The target is the peptidase subunit of the ATP-dependent protease HslVU (ClpYQ) from Cyanobacteriota.

Target sequence: MTVIAASKTSSAIIFAADTQVTDRLYSKTTSSDIIHSKLFQQNGMIIGSTGDCYEGTLMELFSRNHQPIDTDRLSVIDFLVEFREWIRKKEGGYTPKNGFLIAFSGKLFRVYGGLDVYEVNEFEAIGSGQDFAKAALLLGHTPKEAVEVACKLSIFCSEPITEMSVEL

Starting nanobody, numbered sequentially along the chain: EVQLAESGGGLVEPGGSLRLSCAASGRTFSLLSFGWGRQAPGKQRELVATIRSNGNTLYVDSVKGRFTISRDNAKNTVYLQMNSLKPEDTAVYYCNAYDDNGRVIRLLSWGQGTQVTVSS

Predicted complex (target, then binder):
Amino acid sequence: MTVIAASKTSSAIIFAADTQVTDRLYSKTTSSDIIHSKLFQQNGMIIGSTGDCYEGTLMELFSRNHQPIDTDRLSVIDFLVEFREWIRKKEGGYTPKNGFLIAFSGKLFRVYGGLDVYEVNEFEAIGSGQDFAKAALLLGHTPKEAVEVACKLSIFCSEPITEMSVEL
Amino acid sequence: EVQLAESGGGLVEPGGSLRLSCAASGRTFSLLSFGWGRQAPGKQRELVATIRSNGNTLYVDSVKGRFTISRDNAKNTVYLQMNSLKPEDTAVYYCNAYDDNGRVIRLLSWGQGTQVTVSS
Repeated sequence: MTVIAASKTSSAIIFAADTQVTDRLYSKTTSSDIIHSKLFQQNGMIIGSTGDCYEGTLMELFSRNHQPIDTDRLSVIDFLVEFREWIRKKEGGYTPKNGFLIAFSGKLFRVYGGLDVYEVNEFEAIGSGQDFAKAALLLGHTPKEAVEVACKLSIFCSEPITEMSVEL
Repeated sequence: EVQLAESGGGLVEPGGSLRLSCAASGRTFSLLSFGWGRQAPGKQRELVATIRSNGNTLYVDSVKGRFTISRDNAKNTVYLQMNSLKPEDTAVYYCNAYDDNGRVIRLLSWGQGTQVTVSS
């Protein structure tokens, strides 16, 4: 279970995420001793992934070597179509369903499960803790502060908190 | 297989300029897309700019307006003109070659890199 928050300011796009991994028995595992980030940065992108950890790892591998052709919404959709086709060739029978936050070339996108992509103008949060984080973002708190609130209020979100940013 | 050889790095004062060159061989140059990435010590490699086979360019925001990527298909060479250099531009710069299917760019190879140092 996950909370990822992002804000677009005049000077930066800033991400924060919790580090909790929840197993099928709903036990908590922190990633303090094992580096497991819900955020990754490569090829001019910051990507936050929520949902299946397996699909998150696949997106990390895919984005290491692939990027969108352009910065518009349809180019992000084409990128996701290529990701789904790439998975199908390597791992037939898996259906991608994760949500993402993607920053690319000064723009921020929210991906709902499947191919629903929306450009984000100010802020967004995803994951099981998203409503807690969105409320804090609406009140003007930073992504880190918004994730801290979610970690205090949700048993599915835990510190430590990871951060990534890109200047505009 | 695409082989890439970077050159043109060096030491430059803040506000100065450098032009990086990348010679490519091994596949038809005009059908490939190219880019420049950079990696500062202790940091992850980051994208700087791309140029597609059709000439379209994309820049990351931190270099937009200061850096210009170009290509010369006759010389099988990609360039990065870097103007108004800042100390934070200090890094090893890598030339990248990409396969381009019209929807994504997929990394095929990168070169050994050329050092750029911006300091007084």

All structures and changes in binding here are computed, not measured.

The first design makes T50V in CDR2 and I105L in CDR3. T50 only grazes target Q67, while I105 rests against Q67 and hydrogen-bonds to it, backbone to backbone. With both in place, predicted binding rises sharply, and this becomes the incumbent. L105 keeps the bond and also reaches target I69, while V50 still only grazes Q67. Binder L47 and Y98 gain contact with target F104 and Q67, respectively. Leucine's shape may suit this spot better, though the mutations are not separated.

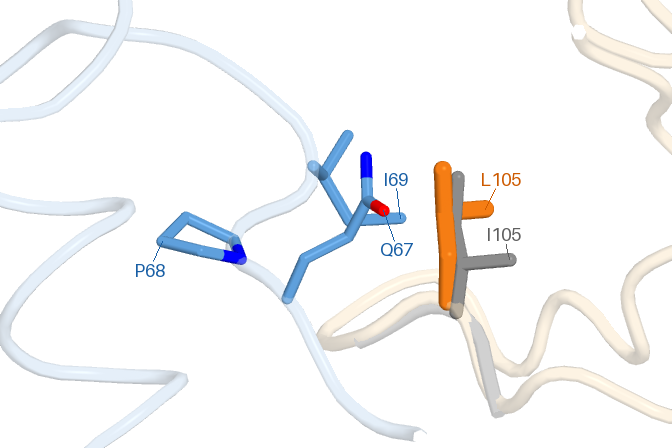
I105L beside target Q67, P68 and I69, with the old side chain gray, the new one orange and target residues blue. Each close-up shows one of several predicted models, with close polar atoms joined by dashes; the description keeps to bonds found in a majority of the models.

Next come V104A and L105M. V104 sits against target F79 and E82, and L105 against Q67 and I69. The predicted verdict is an impaired binder. Both replacements keep those partners, so the contacts do not explain it. Alanine may fill the space by F79 less well, or flexible methionine may cost more to order.

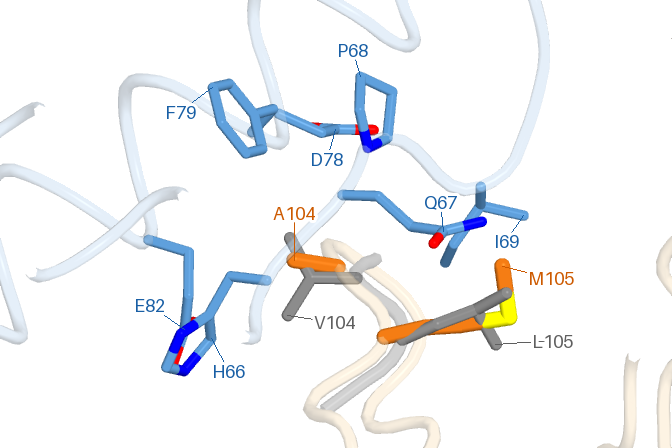
V104A and L105M with target Q67, I69, F79 and E82.

L58F and D100P change a leucine lying against target F104 and an aspartate that skims target I69. Predicted affinity drops below the incumbent's. F58 adds target T71 and S105, and binder R52 gains a hydrogen bond to the I69 backbone, but P100 makes no lasting contact. Proline may constrain CDR3 unfavorably, or the new ring may fit poorly.

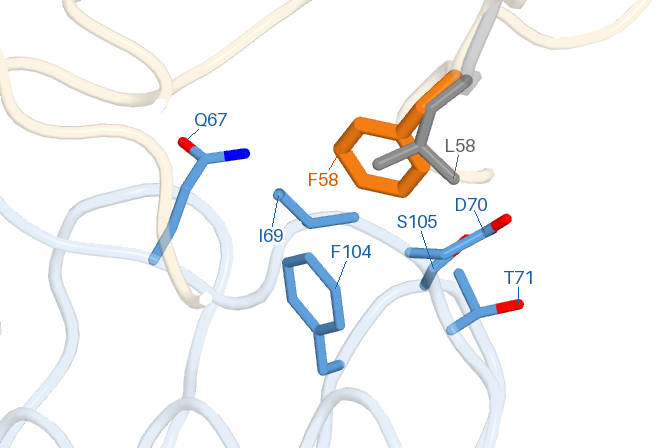
L58F among target T71, F104 and S105.

Y59R and L105Y follow. Y59 begins with a backbone hydrogen bond to target S105 in the starting design, and L105 covers target Q67 and I69. The variant is modelled as a severely compromised binder. R59 has no steady partner. Y105 adds target P68 and a hydrogen bond to the I69 backbone, but binder L47 and Y98 lose their contacts. The bulkier ring may shift the nanobody, although Y59R could also be responsible.

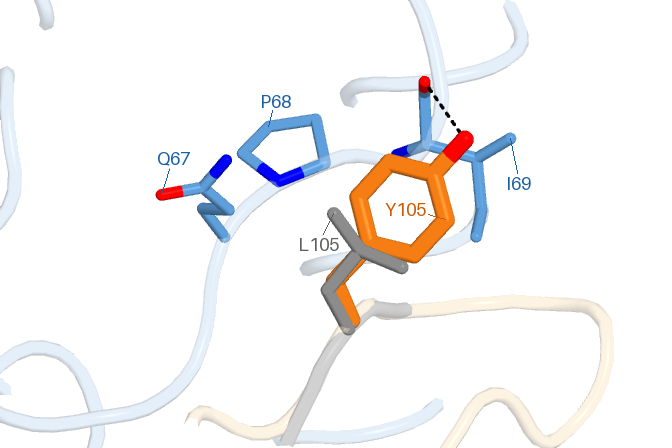
L105Y beside target Q67, P68 and I69.

L58I replaces the leucine on target F104, and L105M the one on target Q67 and I69. The computed bond with the target is weaker than the incumbent's. I58 leaves F104 for target I69 and D70, while M105 keeps leucine's partners. Losing the aromatic contact is a plausible cost, but methionine has now appeared in both this setback and an earlier one.

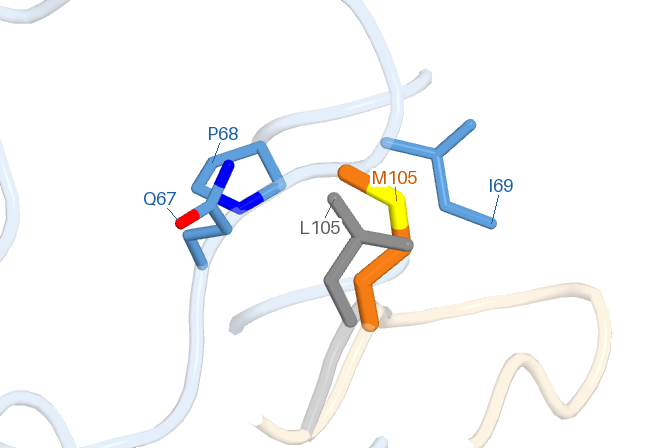
L105M against target Q67, P68 and I69.

R103P and L107F both fall in CDR3. R103 lies along target D78 and E82, forming a salt bridge with E82, and L107 pairs its backbone with target N65. Under these mutations, the interface is expected to become much weaker. F107 keeps the pairing and adds target N43. P103 still touches both acidic residues but cannot form the salt bridge, a likely penalty on top of its backbone rigidity.

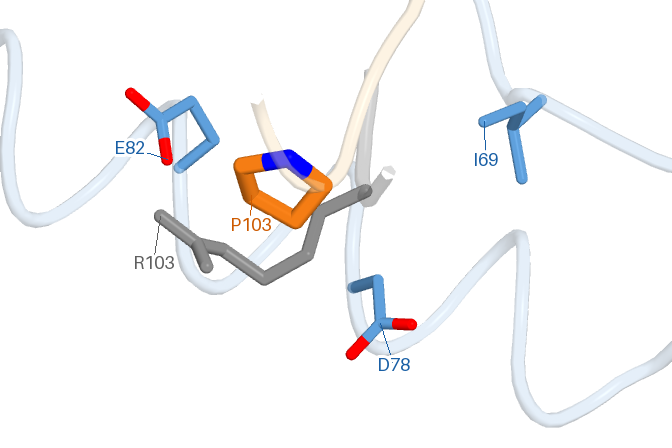
R103P near target D78 and E82.

V104P and L105I alter the neighbors that cover target F79 and E82, and Q67 and I69. Predicted binding falls steeply, and the complex cannot be modelled reliably. The starting design docks with I105, so proline is the stronger suspect. It removes a backbone NH and could distort the stretch that pairs with the target.

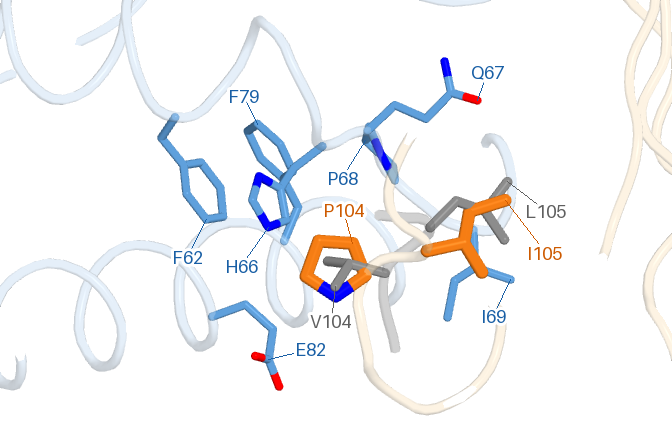
V104P and L105I with target Q67, I69, F79 and E82.

Y98E and R103W replace the tyrosine on target Q67 and the arginine bridging to target E82. The computed verdict is a badly impaired binder. No trustworthy arrangement emerges, so new contacts are unknown. Adding a negative charge while removing a positive one probably suits this partly acidic site poorly.

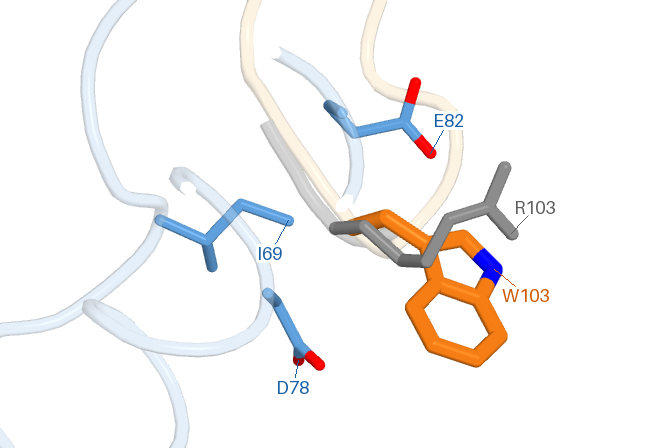
R103W near target D78 and E82.

V50G and R106Y change a marginal contact with target Q67 and an arginine resting on target H66. Predicted affinity is diminished versus the incumbent. G50 loses its light touch, while Y106 contacts target N65 as well as H66. Glycine may loosen the strand supporting CDR2, or tyrosine may be a poor substitute for the charged arginine.

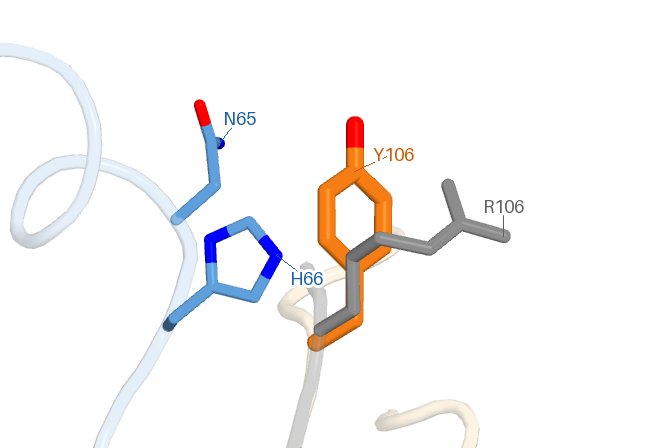
R106Y beside target N65 and H66.

Y98L and R106H act on the residues touching target Q67 and H66, respectively. This variant is predicted to be a poorer binder. H106 reaches both N65 and H66, but L98 no longer holds on to Q67. The shorter side chain at 98 probably leaves a gap, though losing arginine could matter too.

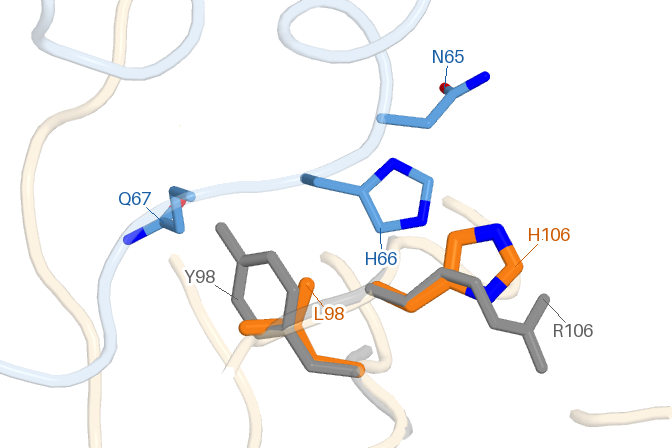
Y98L and R106H with target N65, H66 and Q67.

S33A changes a CDR1 residue with no steady target contact, and V50T restores the original threonine at the edge of target Q67. The modelled bond is stronger, making this the new incumbent. A33 still has no steady partner and T50 only brushes Q67, so the contacts offer no explanation. An effect within the nanobody's own fold is possible. Doing well without valine also hints that I105L drove the earlier gain.

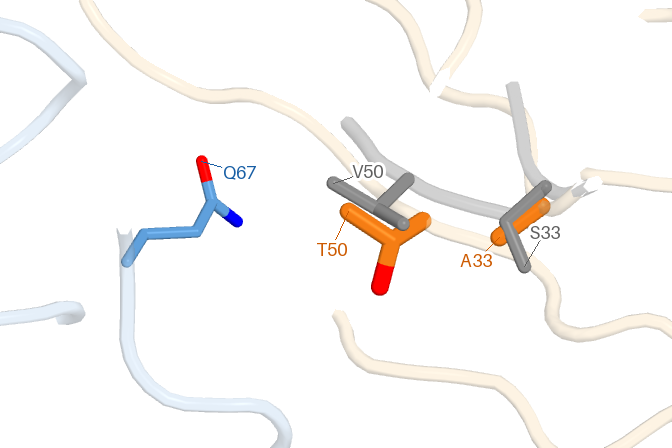
S33A and V50T, with target Q67.

V104P and R106E replace the valine on target F79 and E82 and the arginine on target H66. The interface is predicted to become far weaker, with no dependable binding mode. Proline at 104 again accompanies this result, which fits a need for an undistorted backbone there, but the charge reversal may contribute.

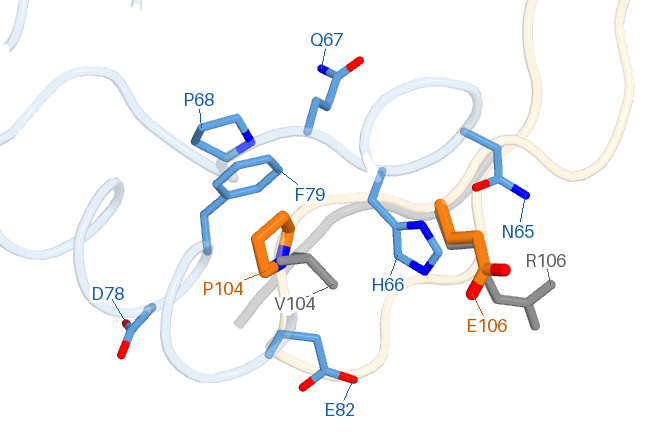
V104P and R106E laid onto the earlier design's pose, near target H66, F79 and E82.

Y98G and R106Y revisit the contacts with target Q67 and H66. With this pair, computed binding falls. Y106 again adds target N65, and binder L107 picks up target N43, but G98 loses Q67. As with leucine at 98, extra contact further along CDR3 does not seem to make up for the missing ring.

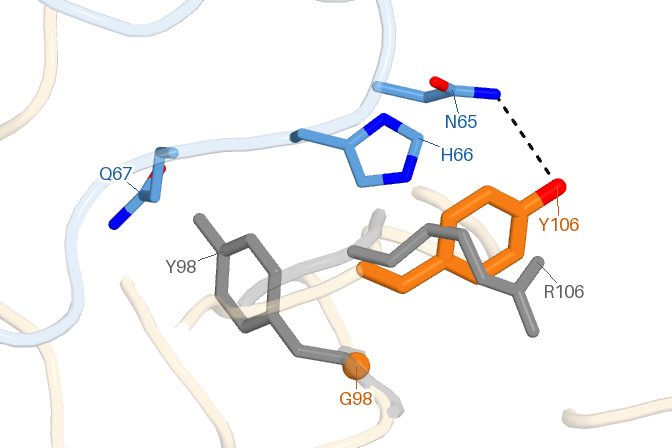
Y98G and R106Y with target N65, H66 and Q67.

R52I and D100F both concern target I69, which R52 leans on and D100 only skims. The predicted result is an impaired binder. F100 now lies against I69, but I52 loses touch with it. Arginine's reach may matter more than added hydrophobicity, or the aspartate may help shape CDR3.

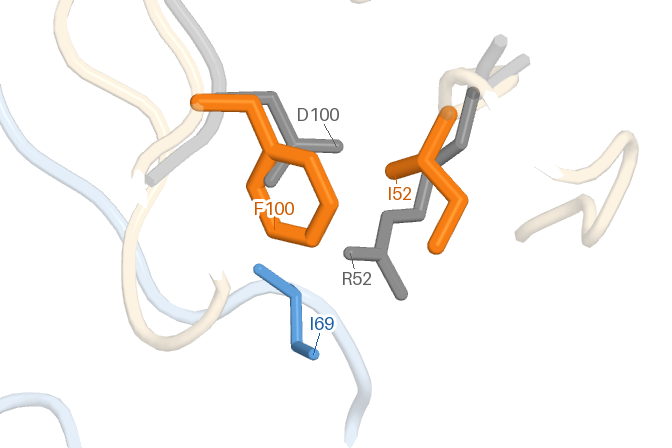
R52I and D100F around target I69.

R52G and Y98V shorten the side chains contacting target I69 and Q67, respectively. Expected affinity falls far below the incumbent's, and the nanobody finds no convincing placement. Removing both supports around one target loop probably leaves too little to position it.

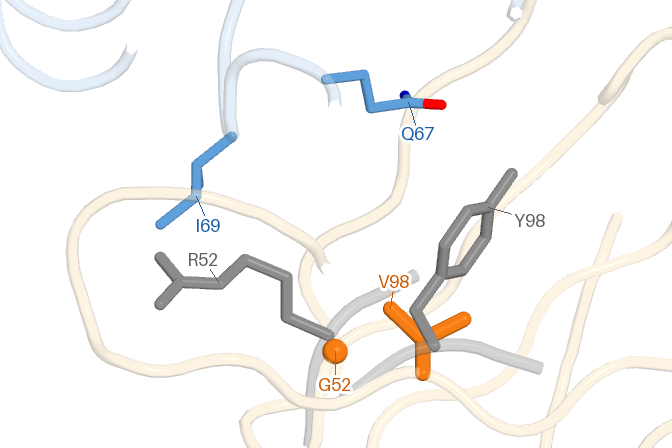
R52G and Y98V with target Q67 and I69.

D100Y and L105K replace the aspartate near target I69 and the leucine on target Q67 and I69. The variant is modelled as a much poorer binder. Y100 contacts I69, K105 adds a hydrogen bond to Q67, and binder R52 forms a salt bridge with target D70. Binder R103 moves its salt bridge from target E82 to D78, keeping a backbone hydrogen bond to E82. Meanwhile, binder N101 loses its hydrogen bond to E82, and L58 leaves target F104. Placing a charge against nonpolar I69 may force this costly rearrangement.

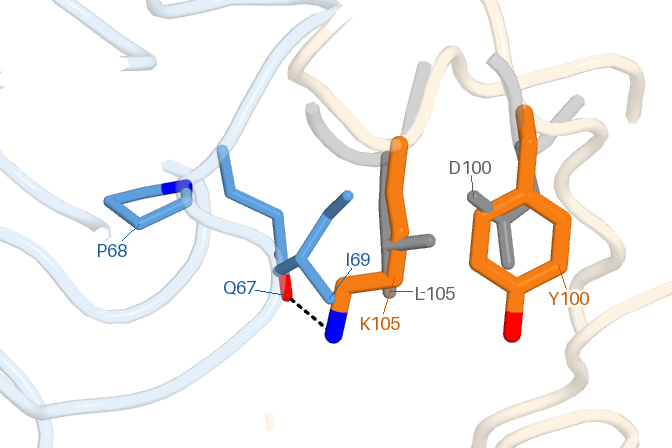
D100Y and L105K with target Q67, P68 and I69.

R103Q and L105F change the arginine bridging to target E82 and the leucine on target Q67 and I69. The predicted bond is weaker than the incumbent's. Q103 touches target D78 and E82 without a salt bridge, and F105 keeps leucine's partners, while binder L58 loses target F104. Both the lost charge and the added bulk are plausible causes.

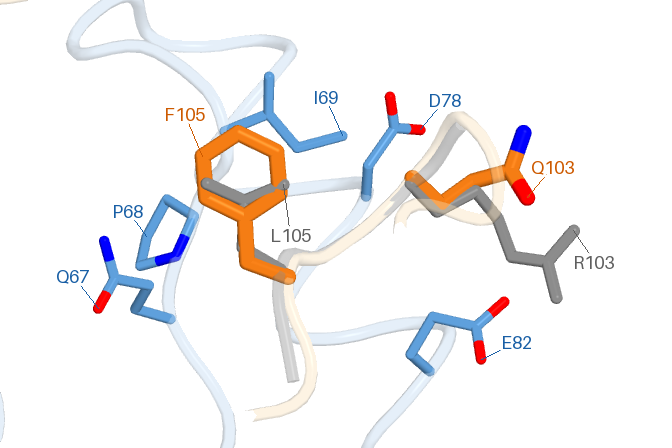
R103Q and L105F with target Q67, I69, D78 and E82.

The best design overall is the S33A and V50T variant, which differs from the start only by S33A and I105L. It is predicted to bind far better than the start, with moderate confidence in the modelled interface.

Final sequence: EVQLAESGGGLVEPGGSLRLSCAASGRTFSLLAFGWGRQAPGKQRELVATIRSNGNTLYVDSVKGRFTISRDNAKNTVYLQMNSLKPEDTAVYYCNAYDDNGRVLRLLSWGQGTQVTVSS

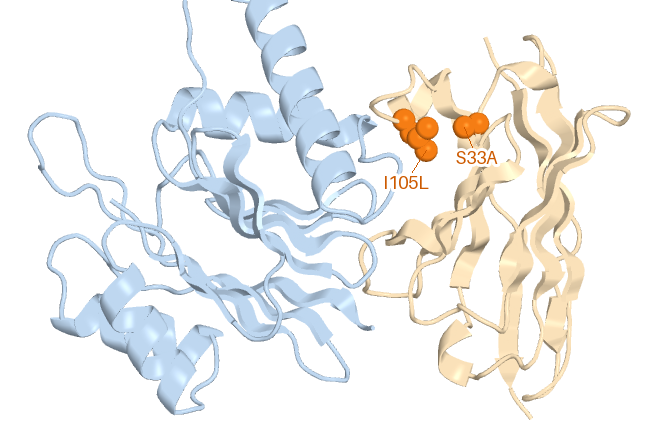
The final complex, with the target pale blue, the binder pale orange and side chains that differ from the start as orange spheres.

The predictions favor a CDR3 that pairs its backbone with the target, 105 with Q67 and 107 with N65. Position 105 does best with a medium, nonpolar leucine covering target Q67 and I69. Around it, they favor valine at 104 against target F79, and a positive R103 and hydrogen-bonding N101 facing target E82. The long side chains of binder Y98, R52 and R106 rest on target Q67, I69 and H66, while nonpolar L47 and L58 cover target F104.

Since mutations always come in pairs, individual preferences remain inferences. The predictions argue against proline at 100, 103 or 104, losing the charge at 103, shortening 52 or 98, and aromatic, charged or methionine side chains at 105. Against this target, new contacts repeatedly fail to improve predicted binding when established ones are lost.